# Designing a minibinder against a DUF433 domain-containing protein

The target is a DUF433 domain-containing protein from Planctomycetia.

Target sequence: MERPEALIERLPGCLHWSPDGEIRVVGHRIGLYHLIHYYNEGYNAEMLLCQFPTLHLVVIHKVLVFYLENREAVDAYIAEYRAELDHLRATGRHAPSLAEMRARLEAREQAVTVNADRV

Starting binder sequence: SKELKRSRKKMKKVEKEYEKLVKKHPEEKKLKEQLEIIKMGIEWLEENFPDEDEELDAPERRSIRKEIYVFREVFKESKDKYGGEFDFDDDFFN

This is the structural model for those sequences.
């Protein structure tokens, strides 16, 4: 992922560009991508605190305010983040989602059943 | 890398805790399913990053981080019923 210079210059003090090449909460391994992902799934600040209980509620609100004030730039960052994960999926090193893992388990059950029916 | 070693250790800890939980509650089909999902995530990590000393680029670290959050989602499904039985808390996944 390219370094988003304009967005980085506007980050509040609770966010920074990490050595890992993503925007994270300072002092935490939790990223801007993850917080906004859950927010856009319908999580409010208290639900985000339940999801990420080591964060302070103030920090969560600061991140959400930053997002709402910089929506287009943050949406572009998130889209690039997601596109990079999708590229890793095509090359085989992507992490499977919970839904994908459950579908694979269901498929394994079907394959075992089909094989057991063959005589 | 330090990040790969940390992530592998965390995933193995989760597997151990779910193995204990499945043993305690053999009638709970959901727990067996969750353990299988955790094993699949560890298998993915071992197949894709077999060398614990491998240095990772940023996309690779993010992919492993995504998988840590998948384990958190599995934990959330068990937490209401069995939260007190785990030898870790929500901070573990941060």
């Amino acid at each position: 992922m390219e370094r988003p210079e304009a967005l980085i210059e506007r980050l509040p003090g609770c966010l920074h560009w990490s050595p890992d090449g993503e925007i994270r909460v300072v002092g935490h391994r939790i990223g801007l991508y993850h917080l906004i992902h859950y927010y856009n799934e319908g999580y409010n600040a208290e639900m985000l605190l339940c999801q990420f209980p080591t964060l302070h509620l103030v920090v969560i609100h600061k991140v959400l305010v930053f997002y709402l004030e910089n929506r287009e730039a943050v949406d572009a960052y998130i889209a690039e983040y997601r596109a990079e994960l999708d590229h890793l999926r095509a090359t085989g090193r992507h992490a499977p989602s919970l839904a994908e893992m459950r579908a694979r388990l269901e498929a394994r059950e079907q394959a075992v059943t089909v094989n057991a029916d063959r005589v | 890398s330090k990040e790969l070693k940390r992530s592998r250790k965390k995933m193995k800890k989760v597997e151990k805790e779910y193995e204990k939980l499945v043993k305690k509650h053999p009638e709970e089909k959901k727990l067996k399913e969750q353990l299988e999902i955790i094993k699949m995530g560890i298998e993915w990590l071992e197949e894709n990053f077999p060398d614990e000393d491998e240095e990772l680029d940023a996309p690779e670290r993010r992919s492993i981080r995504k998988e840590i959050y998948v384990f958190r989602e599995v934990f959330k499904e068990s937490k209401d019923k069995y939260g007190g039985e785990f030898d870790f808390d929500d901070d573990f996944f941060n």

All structures and substitution effects here are inferred from computer predictions of the interface, not measured.

## Design 1: Y69F

Problem: What happens when Tyr69, in the binder's third helix, loses its hydroxyl group?

Solution: Y69F ranks about the same, so the starting sequence remains the parent, the best design so far. Neither version is placed reliably on the target, which leaves no contacts to compare.

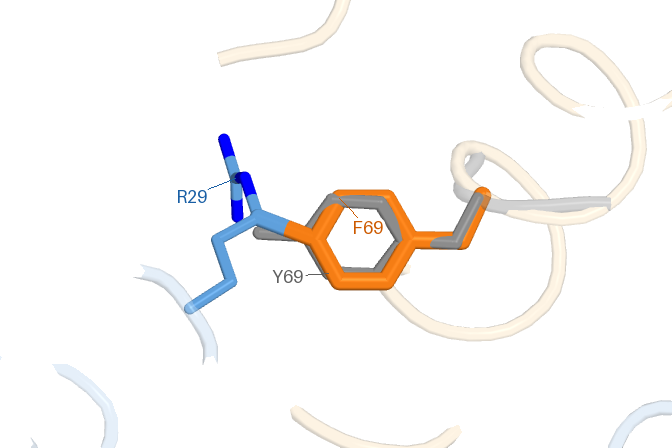
Y69F near target Arg29, with the old side chain in gray, the new one in orange and the target in blue. These views use one predicted model apiece and draw its polar contacts as dashes; a bond that most other predictions lack is treated as absent in the text.

## Design 2: A58K+K66R

Problem: How does the binder fare with lysine at 58 and arginine at 66, both in helix 3?

Solution: A58K+K66R is expected to be a stronger binder and becomes the parent. A defined pose emerges. Binder Lys58 forms a salt bridge with target Glu2, while Arg66 lies against target Asp20 and hydrogen-bonds to the backbone of Asp20 and Gly21. Positive side chains plausibly suit these acidic surroundings, though neither substitution can take sole credit.

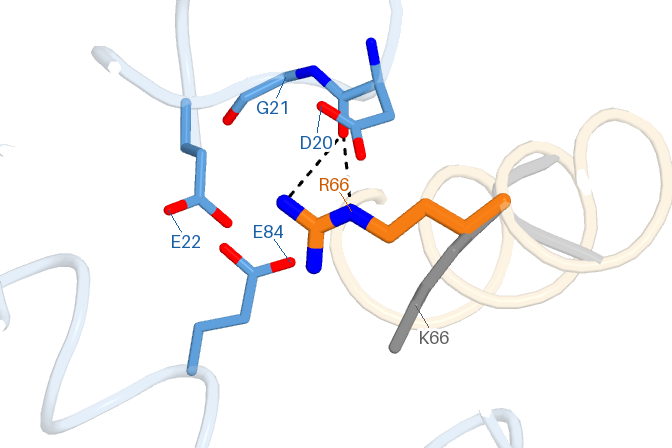
K66R with target Asp20, Gly21, Glu22 and Glu84.

## Design 3: E60D

Problem: Does it matter if binder Glu60, in helix 3, keeps its charge but becomes one carbon shorter?

Solution: E60D ranks far worse. In the parent, Glu60 rests against target Arg93 and forms a salt bridge with it. With aspartate, the binder has no dependable placement. The charge is unchanged, so reach is probably what counts.

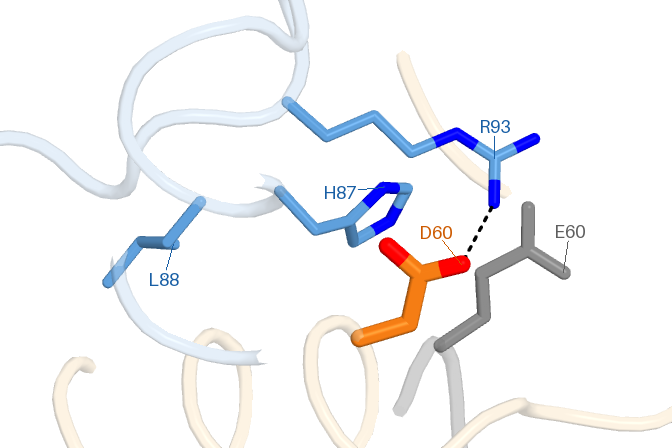
E60D beside target His87, Leu88 and Arg93.

## Design 4: E60S+V70N

Problem: What do two small, neutral, polar residues do at positions 60 and 70 of helix 3?

Solution: The predicted effect of E60S+V70N is negative, and the pose becomes uncertain. Serine cannot reproduce the salt bridge from Glu60 to target Arg93, and asparagine puts an amide where Val70 meets target Ser97 and Leu98. Either change could be responsible.

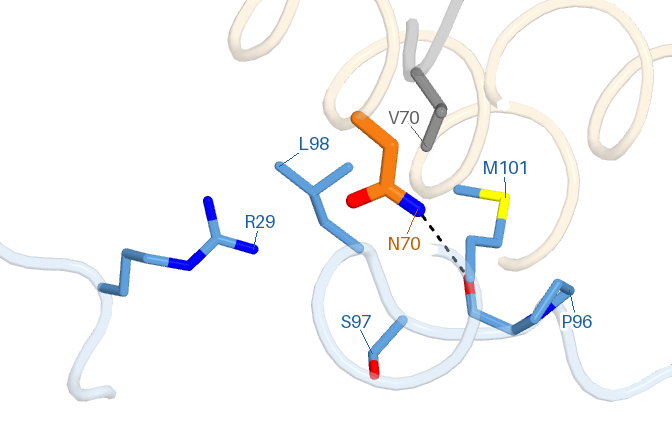
V70N with target Arg29, Pro96, Ser97, Leu98 and Met101.

## Design 5: F49R+E67L

Problem: What if the binder gains a charge at loop position 49 and gives one up at 67 in helix 3?

Solution: F49R+E67L is expected to be a much weaker binder. The parent sets Phe49 against target Arg93 and Glu67 against target Ala95 and Pro96, but this design cannot be positioned with confidence. The new arginine may repel Arg93, although its effect cannot be separated from the leucine's.

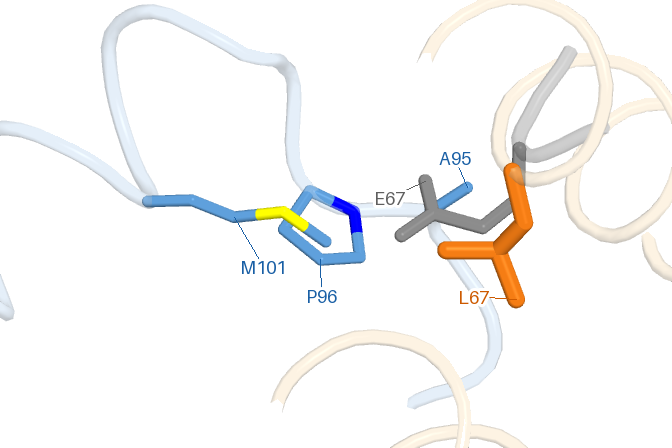
E67L near target Ala95, Pro96 and Met101.

## Design 6: E33D+E60D

Problem: What comes of shortening two binder glutamates, Glu33 in helix 2 and Glu60 in helix 3?

Solution: E33D+E60D ranks worse. In the parent, Glu33 touches target Leu105 and sits near the like-charged target Glu109, while Glu60 pairs with target Arg93. No reliable pose remains. E60D alone is enough to cause that, and the contacts do not explain why the pair suffers less.

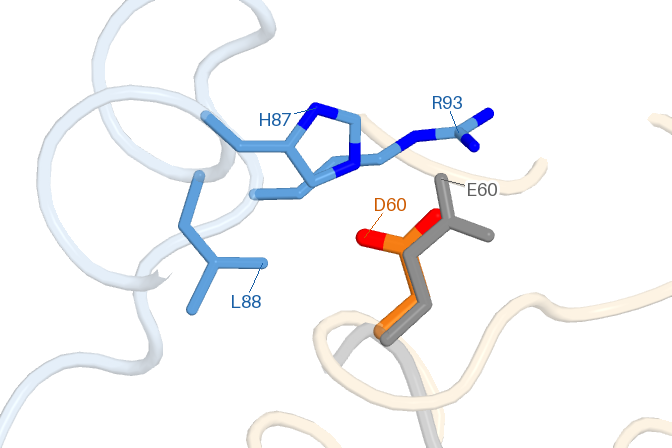
E60D with target His87, Leu88 and Arg93.

## Design 7: E67M+R72Y

Problem: How does helix 3 respond when two charged residues become methionine and tyrosine?

Solution: E67M+R72Y has a positive predicted effect, and both substitutions are carried forward. Met67 keeps the glutamate's contacts with target Ala95 and Pro96 and also reaches Met101. A flexible, nonpolar side chain seems well matched to that hydrophobic patch. Position 72 has no lasting contact before or after, making Met67 the likelier contributor, though it is not tested alone.

The binder also settles differently. Its Glu33 pairs with target Arg102, Ile37 meets target Leu105, and Arg62 hydrogen-bonds to the backbone of target Asp20. Binder Asp57 and Pro59 leave target His87, and Lys58 loses target Glu2.

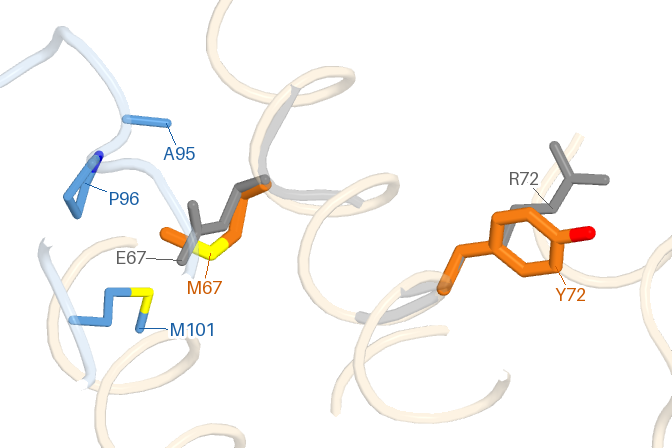
E67M+R72Y with target Ala95, Pro96 and Met101.

## Design 8: R8H

Problem: What does histidine do in place of Arg8 in the binder's first helix?

Solution: R8H ranks better and joins the parent. Neither residue makes a consistent contact with the target, so the contacts offer no explanation for the gain.

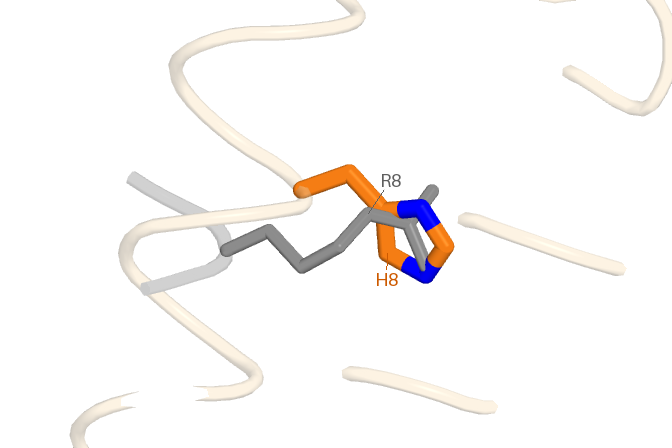
R8H, with no target residue near enough to show.

## Design 9: K58G

Problem: What follows from removing the side chain of binder Lys58 in helix 3?

Solution: With K58G, the design is expected to be a stronger binder, and it becomes the parent. Lys58 no longer has a regular partner on the target. Gly58 just grazes target Asp20, and binder Arg61 gains a hydrogen bond to the backbone of target Pro19. Glycine usually destabilizes helices, but here its small size or flexibility may let nearby residues fit the target loop more closely.

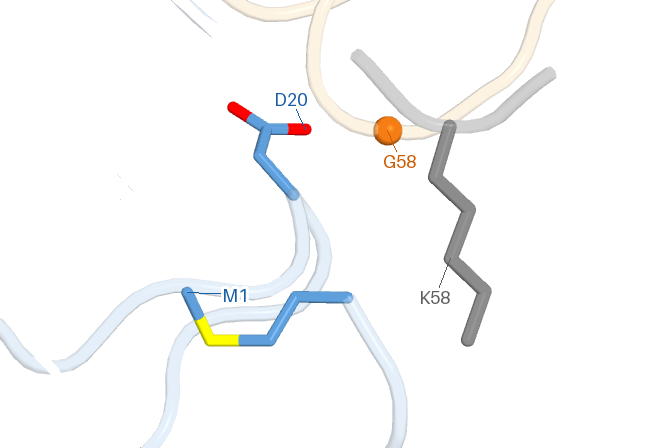
K58G near target Met1 and Asp20.

## Design 10: P50K

Problem: How does a flexible, charged lysine compare with the rigid Pro50 in the binder's loop?

Solution: The predicted effect of P50K is neutral, and the parent keeps its proline. Pro50 only brushes target Arg93, and Lys50 finds no lasting partner, so there appears to be little to lose or gain in this exchange.

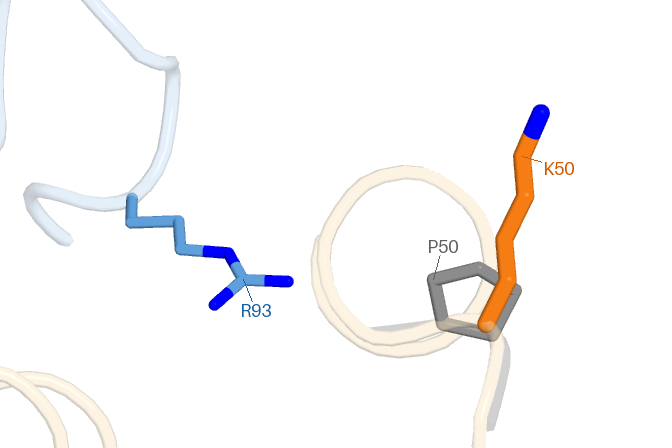
P50K beside target Arg93.

## Design 11: Y69F+V70N

Problem: What if position 69 in helix 3 becomes less polar while its neighbor at 70 becomes more polar?

Solution: Y69F+V70N ranks far worse. The ring at 69 trades target Arg29 for Asp20, and Asn70 keeps target Leu98 but loses Ser97. As the binder moves, its Ile37 leaves target Leu105, and its Glu33 gives up the salt bridge to target Arg102 and approaches the negatively charged Glu109. This design alone cannot divide the blame.

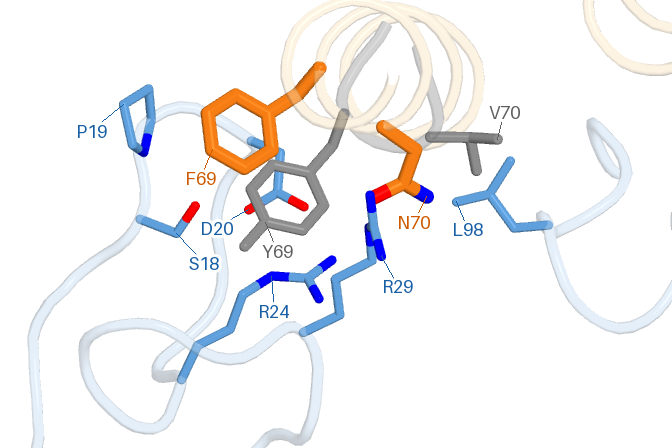
Y69F+V70N with target residues including Asp20, Arg29 and Leu98.

## Design 12: V70N

Problem: What does asparagine at binder position 70 do by itself?

Solution: V70N has a large negative predicted effect, with no help needed from Y69F. Again the side chain retains target Leu98 and loses Ser97, and the pose changes. Binder Glu33 loses its bridge to target Arg102, and binder Trp44 its hydrogen bond to target Gly92. Valine's branched, nonpolar shape probably seats the helix against Leu98 in a way that an amide cannot.

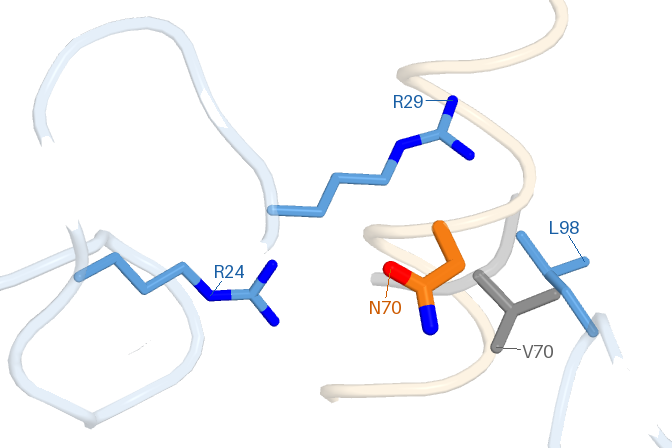
V70N with target Arg24, Arg29 and Leu98.

## Design 13: V70N+E73D

Problem: What is the result of pairing Asn70 with a shorter acid at 73, one turn along helix 3?

Solution: A much weaker binder is expected from V70N+E73D. Whereas Glu73 only skims target Leu98, Asp73 forms a salt bridge with target Arg29. Yet the contacts with target Ser97, Arg102 and Gly92 that V70N loses alone are lost here too, and the new bridge apparently cannot compensate.

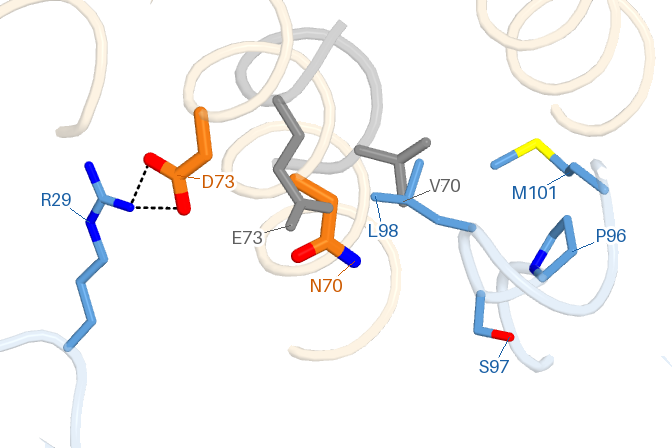
V70N+E73D with target Arg29, Pro96, Ser97, Leu98 and Met101.

## Design 14: V70A+E73P

Problem: How do alanine and proline fare at those same two binder positions?

Solution: V70A+E73P ranks far worse. Ala70 hardly reaches target Leu98, and Pro73 has no persistent contact. The binder repositions, bringing its Phe71 onto target Leu98 and Met101 but breaking the links from Glu33 to target Arg102 and from Trp44 to target Gly92. Alanine may be too small, proline may distort the helix, or both.

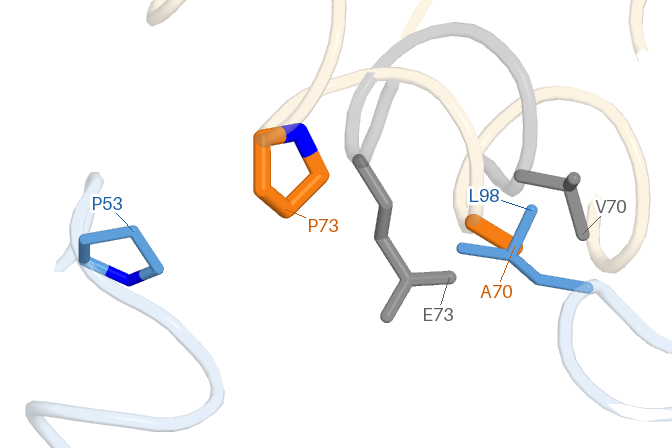
V70A+E73P near target Pro53 and Leu98.

## Design 15: W44I

Problem: What changes when Trp44, in the binder's second helix, becomes the aliphatic isoleucine?

Solution: The predicted effect of W44I is strongly negative. Trp44 lies along target Arg93, His94, Ala95 and Pro96 and hydrogen-bonds to the backbone of Gly92. Of these, isoleucine reaches only Pro96. Farther away, binder Arg61 loses target Pro19, and Arg62 loses its salt bridge with target Glu22. This target loop seems to favor tryptophan's broad ring and hydrogen-bond donor, both of which the isoleucine side chain lacks.

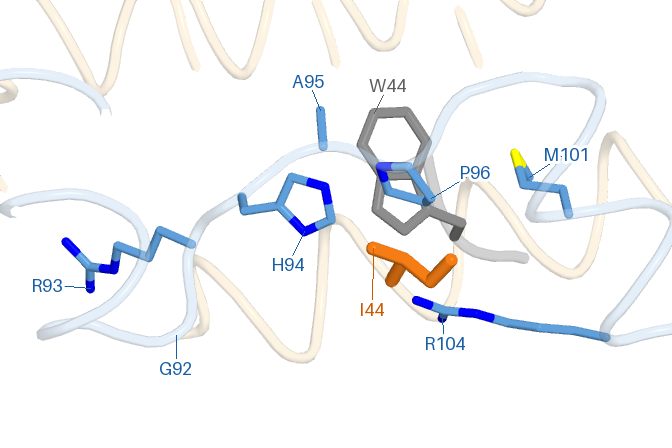
W44I with target Gly92 through Pro96, Met101 and Arg104.

## Design 16: F49W

Problem: What is the effect of a larger aromatic ring at binder loop position 49?

Solution: F49W ranks worse. Both rings rest on target Arg93, but with tryptophan, binder Glu60 no longer nestles against that arginine, and binder Asn48 shifts its packing from target Gly92 to Arg93. The extra bulk may disturb a group of side chains that already fits well.

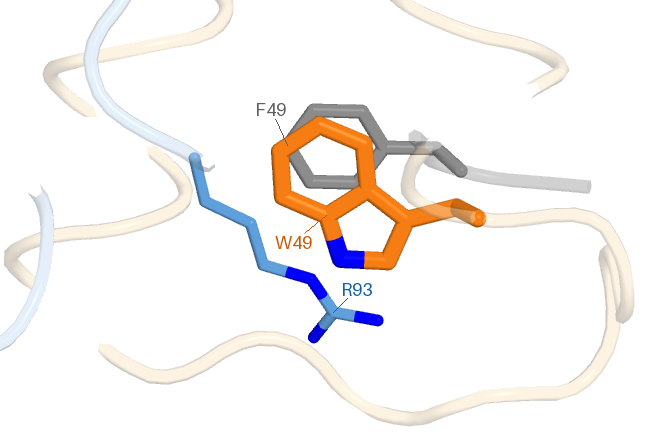
F49W beside target Arg93.

## Design 17: R66Y

Problem: How does tyrosine compare with arginine at position 66 in helix 3?

Solution: R66Y is expected to be a weaker binder. In the current parent, Arg66 lies against target His94 and Ala95 and hydrogen-bonds to the Ala95 backbone. Tyr66 touches target His34, Ala95 and Ser97 without making that bond. Other contacts appear, including a hydrogen bond from binder Trp44 to target His94, but the salt bridges from binder Glu33 and Arg62 to target Arg102 and Glu22 disappear. The lost polar interactions probably outweigh the gains.

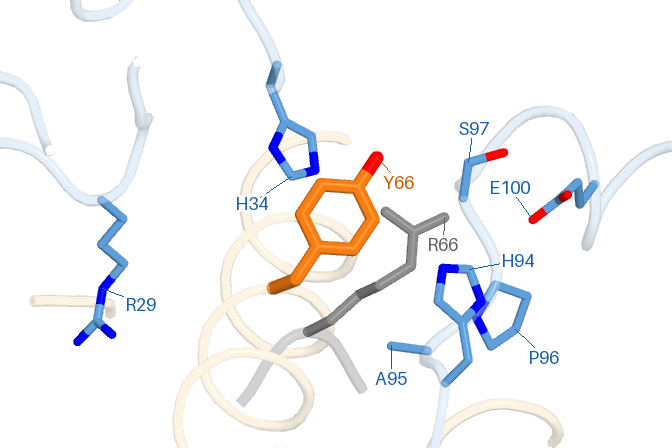
R66Y with target residues including His34, His94, Ala95 and Ser97.

## The final design

The best overall is design 9, which carries R8H+A58G+K66R+E67M+R72Y relative to the start. It ranks far better than the starting binder, and its interface is predicted with confidence.

Final sequence: SKELKRSHKKMKKVEKEYEKLVKKHPEEKKLKEQLEIIKMGIEWLEENFPDEDEELDGPERRSIRRMIYVFYEVFKESKDKYGGEFDFDDDFFN

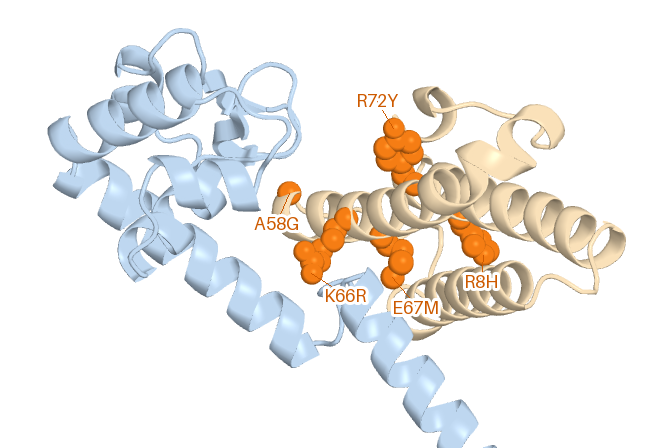
The final complex, with the target in pale blue, the binder in pale orange and side chains that differ from the start as orange spheres.

## What this target wants from a binder

The predictions favor a close fit around the target loop from Gly92 to Ser97. Binder Trp44 covers much of it with a broad ring, while Asn48, Ser63 and Arg66 hydrogen-bond to its backbone. Target Arg93 is met by binder Phe49 and by the acids Glu54 and Glu60.

The target helix that follows favors nonpolar partners: binder Val70 and Val74 on Leu98, Met67 on Met101, and Ile37 and Met40 on Met101 and Leu105. Complementary charges complete the interface. Binder Glu33 and Glu77 pair with target Arg102, binder Arg62 with target Glu22 and Glu84, and binder Arg65 with target Asp20. Glycine at 58 and histidine at 8 are also favored, despite little or no direct contact.

The predictions argue against shortening binder Glu60, reducing Trp44 to isoleucine, enlarging Phe49 to tryptophan, putting asparagine at 70 or replacing Arg66 with tyrosine. A new contact is no guarantee of a better design, especially when established ones are lost elsewhere.